# Reading a minibinder's interface with a cofilin-like protein

A histidine stood out on the binding surface of this target, a cofilin-like protein from Branchiostoma. Its ring, suited to both packing and hydrogen bonding, projected from a helical stretch with serines and methionines on one side and lysines on the other.

Target sequence: MASGIKVTDEVVTAYDEVKQKHKFKYVTFKVSNCDTKIIVEDKVKESTWEEFQASFPKDGARWSVYDFDYKNKEGQDRNKLILVKWCPDTIKIKAKMMHSSSSHALKKTCPGVVIQASDRDELNFDEVRDKILQTSQ

Starting minibinder, 70 residues: GNAERMRRLRIEIAYEERIIRTQKRVIREVQRMLRHPPGGMRRGLQRLLAMGQINLRIVQADLRRVKRMQ

The two are predicted to dock like this:
């Protein structure tokens, strides 16, 4: 059967609003308060990477789809859609399990280059760019 | 072409393998808590473990499917 938590239609819509319609720089998802579904928490039209990095809470898990702009090694402008999996090690075990158990279904619904982070340091711009460069041209 | 398809498959396999590793780590954490459960939490932890193990089996089955596409 499914992973136990449903990816809602609003998540699919928000993903498209970033990927296809370019309406938002990023969108963020979370597990609903009843632990039954993945819902949209926020849709942000304009953001710097540093504002995005700072948006993640220390006390909860999230996923975000971010429209990432960078320069490759030749100095050319490139863009990739990234899926950030944010899950601090210090949050409650139920929240960690819900996040982990739902991530496979979410990636199928919201494909992108996956970046996993448990603290803000793992979302340093240069490190994320370098990971993207290792898997992309 | 076929080279790009195989690259995408290898990326998907690596991702699913990472999901499985993460899921196994969280399962082990629940199992450790079940050896000495905090008061009143045993049944909740047991339900959480069962859910996590079901999800692990689902992802493992999908990984086998993706590997067969190679």
């Amino acid at each position: 059967m499914a992973s136990g938590i449903k990816v809602t239609d609003e998540v699919v819509t928000a993903y498209d609003e970033v990927k296809q319609k370019h309406k938002f720089k990023y969108v963020t998802f979370k597990v609903s308060n009843c632990d039954t579904k993945i819902i949209v928490e926020d849709k942000v039209k304009e953001s710097t990477w540093e504002e995005f990095q700072a948006s993640f809470p220390k006390d909860g898990a999230r996923w975000s789809v971010y429209d990432f702009d960078y320069k490759n090694k030749e100095g050319q402008d490139r863009n990739k859609l990234i899926l950030v999996k944010w899950c601090p090690d210090t949050i409650k075990i139920k929240a960690k399990m819900m996040h982990s158990s739902s991530s496979h279904a979410l990636k199928k619904t919201c494909p992108g280059v996956v970046i996993q982070a448990s603290d803000r340091d793992e979302l340093n711009f240069d490190e994320v760019r370098d990971k993207i460069l290792q898997t992309s041209q | 072409g076929n080279a790009e398809r195989m690259r995408r498959l290898r990326i998907e396999i690596a991702y699913e393998e990472r999901i499985i590793r993460t899921q196994k780590r969280v399962i082990r954490e629940v199992q450790r808590m079940l050896r000495h459960p905090p008061g009143g939490m045993r049944r909740g932890l047991q339900r959480l473990l069962a859910m996590g193990q079901i999800n692990l089996r689902i992802v493992q089955a999908d990984l086998r499917r993706v590997k067969r596409m190679q």

That histidine was the target's His104, and the binder laid two helices against the surface around it. Each candidate below carried one substitution and was compared with its parent, the best design up to that point. Every structure and every effect on binding described here was predicted by computation, with nothing measured.

## 1. I54A

The binder's Ile54, on helix 2, had no lasting contact with the target. With alanine there, the candidate was more likely to bind, by the model, and became the parent. Ala54 did not engage the target either, so the contacts left the gain unexplained. Alanine's strong preference for helices may have helped.

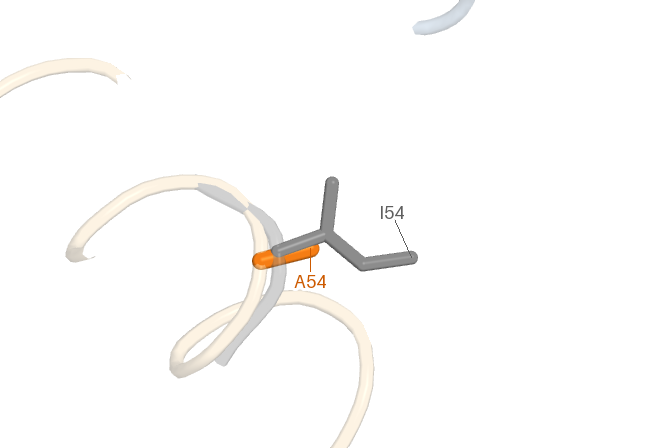
The I54A site, with the old side chain in gray and the new in orange; target residues, blue in other close-ups, were too distant to draw. The close-ups each come from a single predicted structure, whose polar contacts are dashed; the text follows the consensus of the predictions, so the two can differ.

## 2. E16L

On binder helix 1, Glu16 lay against the target's His104, hydrogen bonded to it and formed a salt bridge with Lys108. The model judged the leucine version more likely to bind, and it was carried forward.

Leu16 only grazed His104, but its neighbors made new contacts with the target: Ile11 with Thr135, Ile19 with Lys85, and Tyr15 through a hydrogen bond to His104. Some packing by helix 2 was lost. A nonpolar, helix-friendly residue may have seated helix 1 better.

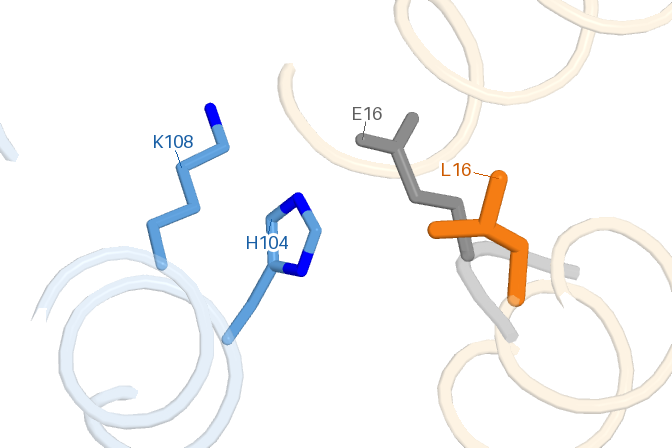
E16L beside the target's His104 and Lys108.

## 3. I27Y

Ile27, further along binder helix 1, just brushed the target's Met97. Tyrosine made binding far less likely, by the model, and the parent stayed. The ring did rest on Met97, but the binder's Gln23 shifted its hydrogen bonding, Tyr15 lost its bond to the target's His104, and Ile19 left Lys85. The added bulk probably displaced the helix.

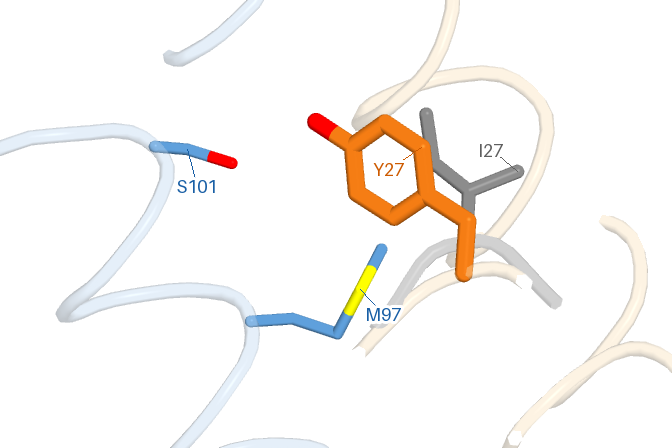
I27Y with the target's Met97 and Ser101.

## 4. Y15E

The binder's Tyr15, on helix 1, hydrogen bonded to the target's His104 and leaned on Lys107 and Val114. Glutamate left the predicted chance of binding about the same and was not adopted. Glu15 kept the Val114 contact and formed a salt bridge with Lys107, which plausibly made up for the missing ring.

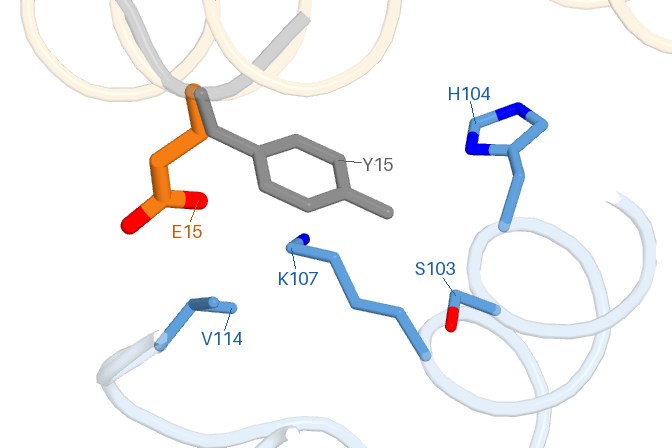
Y15E among the target's Ser103, His104, Lys107 and Val114.

## 5. G52Q

Gly52 of binder helix 2 made only glancing contact with the target's Met97 and Ser101. By the model, the glutamine candidate was far less likely to bind, and it was dropped. No reliable bound arrangement emerged, so there were no new contacts to read. Glycine's lack of a side chain may have been what let the helix approach so closely.

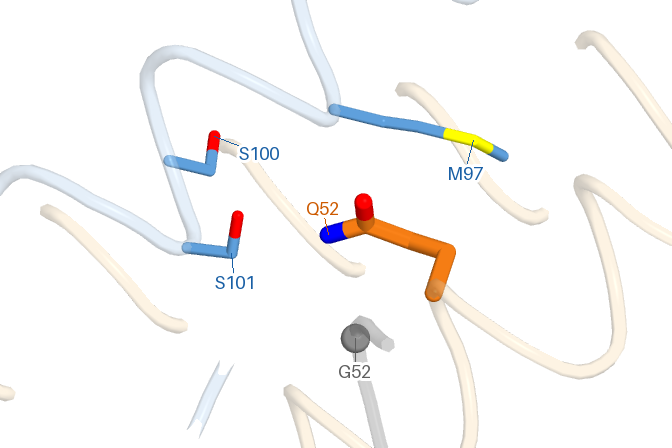
G52Q facing the target's Met97, Ser100 and Ser101.

## 6. L48H

Leu48, a turn earlier on the same binder helix, nestled against the target's Lys94 and Met97. Histidine sharply lowered the modelled likelihood of binding, so leucine remained. The binder could no longer be placed with confidence. A rigid, polar ring was probably a poor match for methionine and the hydrocarbon stem of lysine.

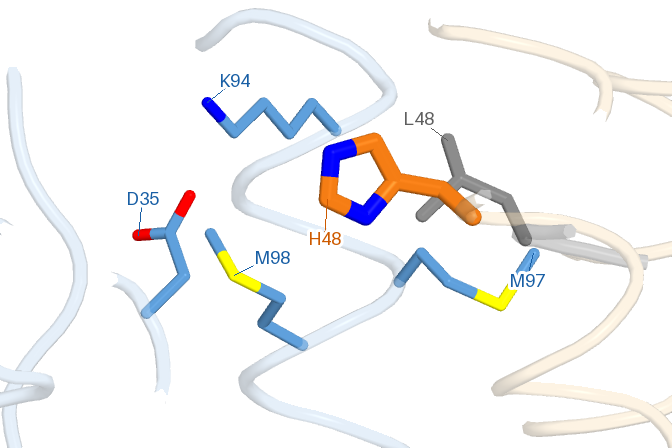
L48H near the target's Asp35, Lys94, Met97 and Met98.

## 7. V59S

The binder's Val59, on helix 2, sat against the target's His104. With serine, the model found binding far less likely, and the parent was kept. The complex again had no trustworthy geometry. Serine is smaller and more polar than valine, and presumably removed a nonpolar support for the histidine ring.

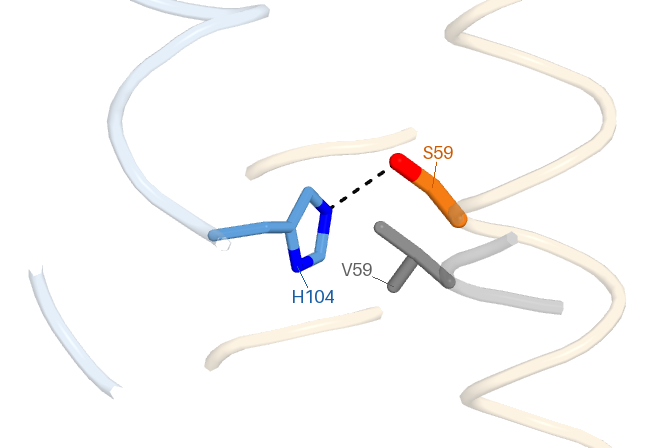
V59S next to the target's His104.

## 8. D62N

Asp62 of binder helix 2 hydrogen bonded to the target's His104 and paired with the positive charge of Lys108. Asparagine, similar in shape but neutral, gave a candidate much less likely to bind, by the model, and was set aside.

The hydrogen bond survived, but the salt bridge disappeared, along with some packing elsewhere. That pattern suggested the negative charge was what mattered here.

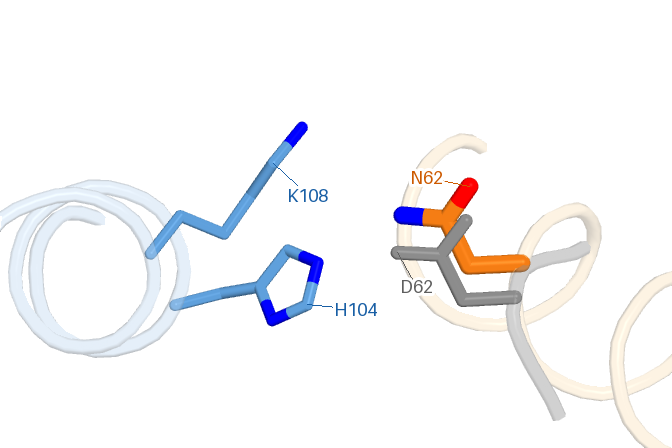
D62N with the target's His104 and Lys108.

## 9. E12D

From helix 1, the binder's Glu12 formed a salt bridge with the target's Lys107. Shortening it to aspartate made binding less likely in the model, so glutamate stayed. Asp12 held no stable contact, and the binder also lost Tyr15's hydrogen bond and Ile19's packing. The same charge on a shorter arm apparently could not reach the lysine.

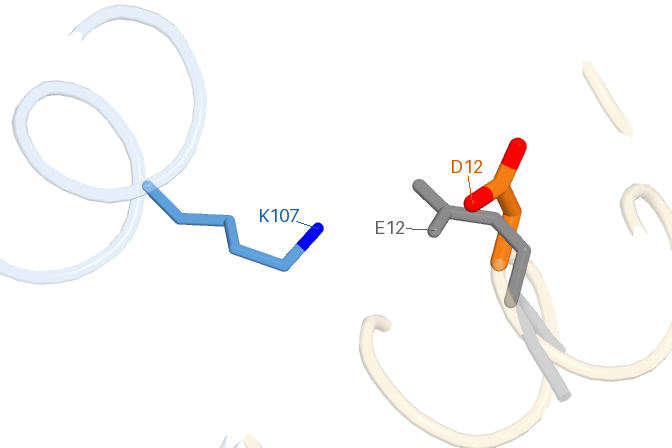
E12D and the target's Lys107.

## 10. L16N

The parent's Leu16 touched the target's His104 only lightly. The asparagine candidate was predicted to be less likely to bind and was not kept. Asn16 made equally faint contact, but the binder's Tyr15 lost its hydrogen bond to His104. Leucine had now outranked both glutamate and asparagine, consistent with an indirect benefit from a nonpolar residue that favors a helix.

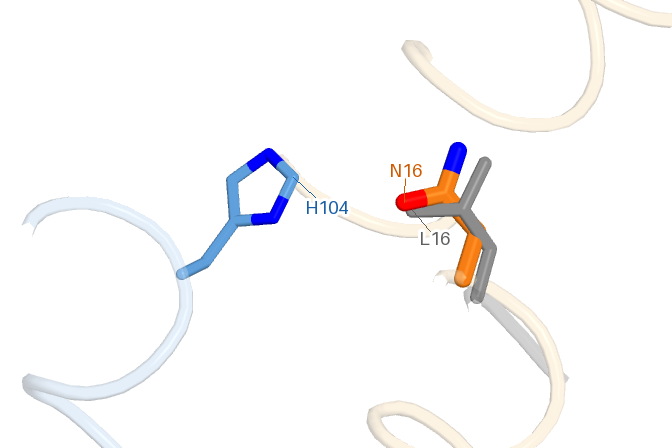
L16N beside the target's His104.

## 11. N55Y

Asn55, on binder helix 2, rested on the target's Ser101. By the model, tyrosine left the design far less likely to bind, and the parent stood.

Tyr55 spread over the target's Ser100, Ser101 and His104, and hydrogen bonded to the His104 backbone. Meanwhile, the binder's Ile19, Gln23 and Met51 lost their packing with Lys85, Ser100 and Ser101, respectively. The large ring may have made its contacts by crowding out others.

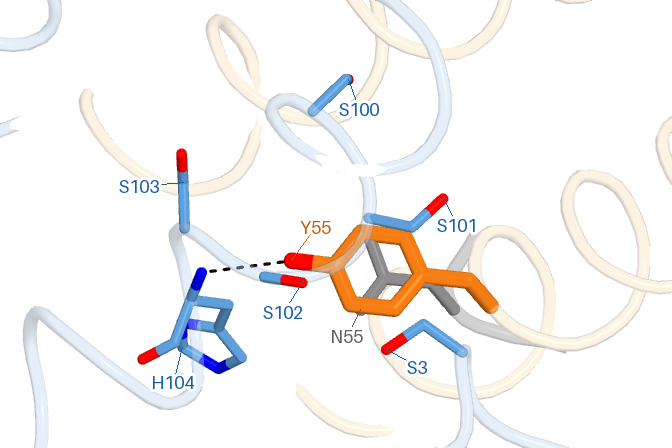
N55Y with the target's Ser3 and the stretch from Ser100 to His104.

## 12. I11S

Early in helix 1, the binder's Ile11 lay against the target's Thr135. The serine candidate was about as likely to bind as its parent, by the model, and did not replace it. Ser11 scarcely reached Thr135, and the binder's Arg7 lost its hydrogen bond to that residue's backbone. This edge of the interface seemed to contribute little.

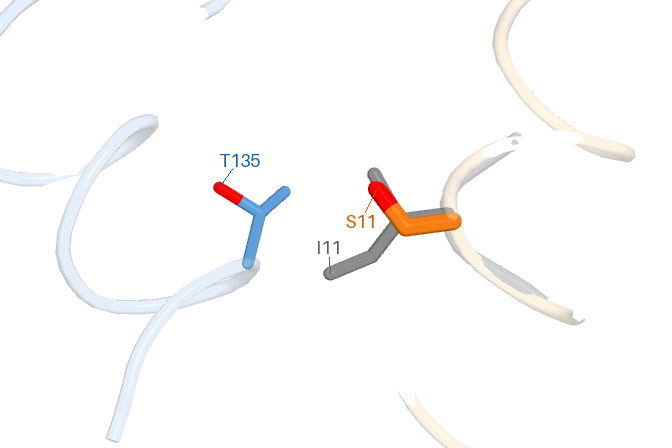
I11S near the target's Thr135.

## 13. V59Y

This substitution put tyrosine where the binder's Val59 met the target's His104. Binding became less likely, according to the model, and valine was retained.

Tyr59 still lay against His104 and added hydrogen bonds to the backbone of the target's Ser100 and Ser101. Other contacts were reshuffled, with the binder's Ile19 leaving Lys85 and its Met51 trading Ser101 for Met97. Together with the larger drop for serine, this suggested that the position needed packing from a compact side chain.

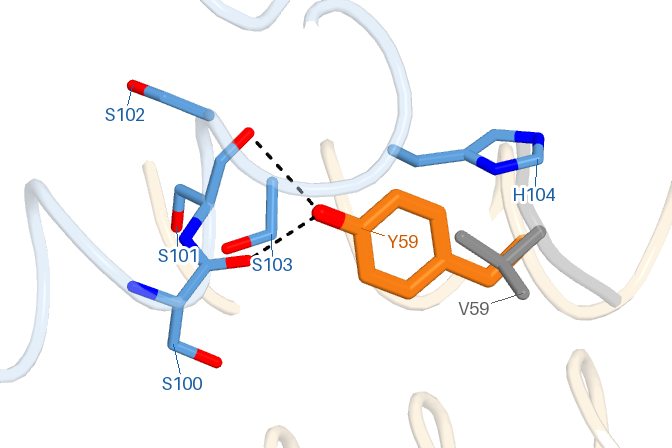
V59Y alongside target residues Ser100 through His104.

## 14. E29K

Late in helix 1, the binder's Glu29 touched the target's Ile93 and formed a salt bridge with Lys96. Reversing the charge made the candidate far less likely to bind, by the model, and it was discarded.

Lys29 kept the Ile93 contact but lost the salt bridge, and the binder's Tyr15, Ile19 and Thr22 lost contacts too. Placing a positive charge near the target's Lys96 probably loosened the helix's hold.

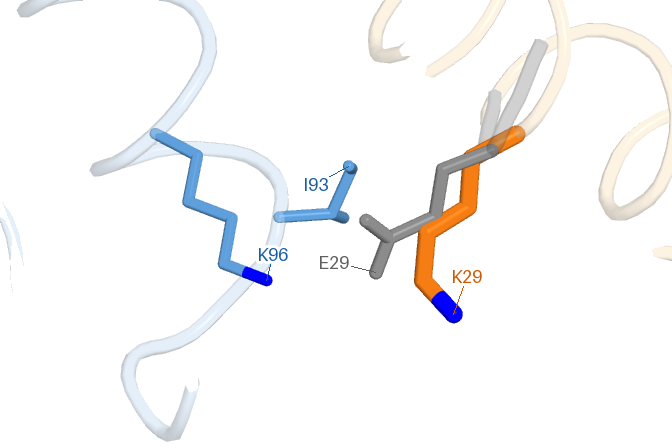
E29K with the target's Ile93 and Lys96.

## 15. N55Q

Here the binder's Asn55, lying on the target's Ser101, was lengthened to glutamine. The model saw essentially no change in the likelihood of binding, so the parent remained. Gln55 touched the target's Ala2 and Ser101 and hydrogen bonded to their backbones. The site appeared to have room for a flexible amide where tyrosine had fitted badly, though the extra contacts brought no clear gain.

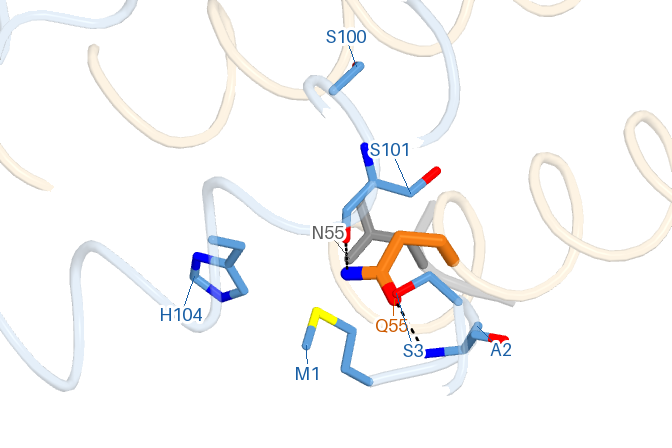
N55Q among target residues including Ala2, Ser3, Ser101 and His104.

## 16. I19E

Ile19, midway along binder helix 1, leaned on the target's Lys85. With glutamate, the design was more likely to bind, by the model, and the substitution was kept.

Glu19 preserved the packing and added a salt bridge with Lys85. The binder's Met51 also regained the target's Met97, and its Asn55 bonded to the backbone of Ser100. Glutamate probably suited the lysine by meeting both its hydrocarbon stem and its charged tip.

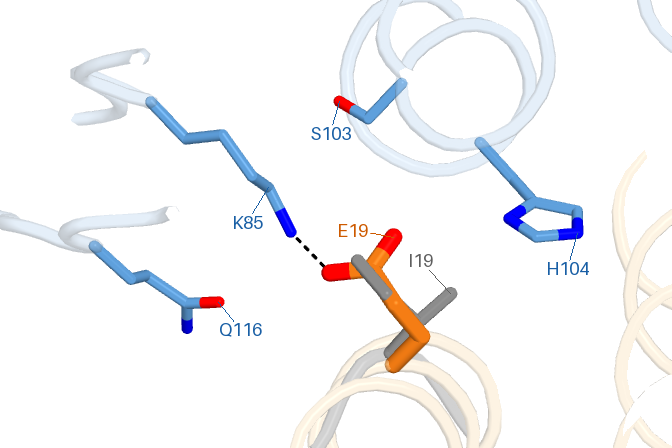
I19E with the target's Lys85, Ser103, His104 and Gln116.

## What this target wants from a binder

The best design of the series combined I54A, E16L and I19E. By the model, it was far more likely to bind than the start, and its interface was predicted with confidence.

Final sequence: GNAERMRRLRIEIAYLEREIRTQKRVIREVQRMLRHPPGGMRRGLQRLLAMGQANLRIVQADLRRVKRMQ

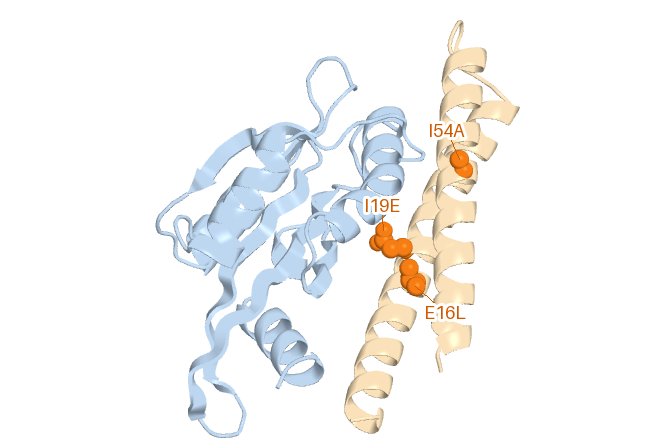
The final complex, with the target in pale blue, the binder in pale orange, and the side chains from E16L, I19E and I54A as orange spheres.

The predictions favored acidic binder residues facing the target's lysines: Glu12 with Lys107, Glu19 with Lys85, Glu29 with Lys96 and Asp62 with Lys108. Binder position 16 was the exception, where leucine outranked a salt-bridging glutamate.

They also favored nonpolar side chains of modest size, with the binder's Leu48 on the patch around the target's Met97 and its Val59 against His104. Near the target's serines, the binder did best with glycine at 52 and an amide at 55. Alanine was preferred at 54, away from the interface, while positions 11 and 15 tolerated the substitutions tried.

The changes to avoid in the binder, by the model, were shortening the acid at 12, neutralizing it at 62, reversing it at 29, putting polar residues at 16, 48 or 59, adding bulk at 52, and fitting tyrosine into 27, 55 or 59. Each of those tyrosines made new contacts, yet left the design less likely to bind in the predictions.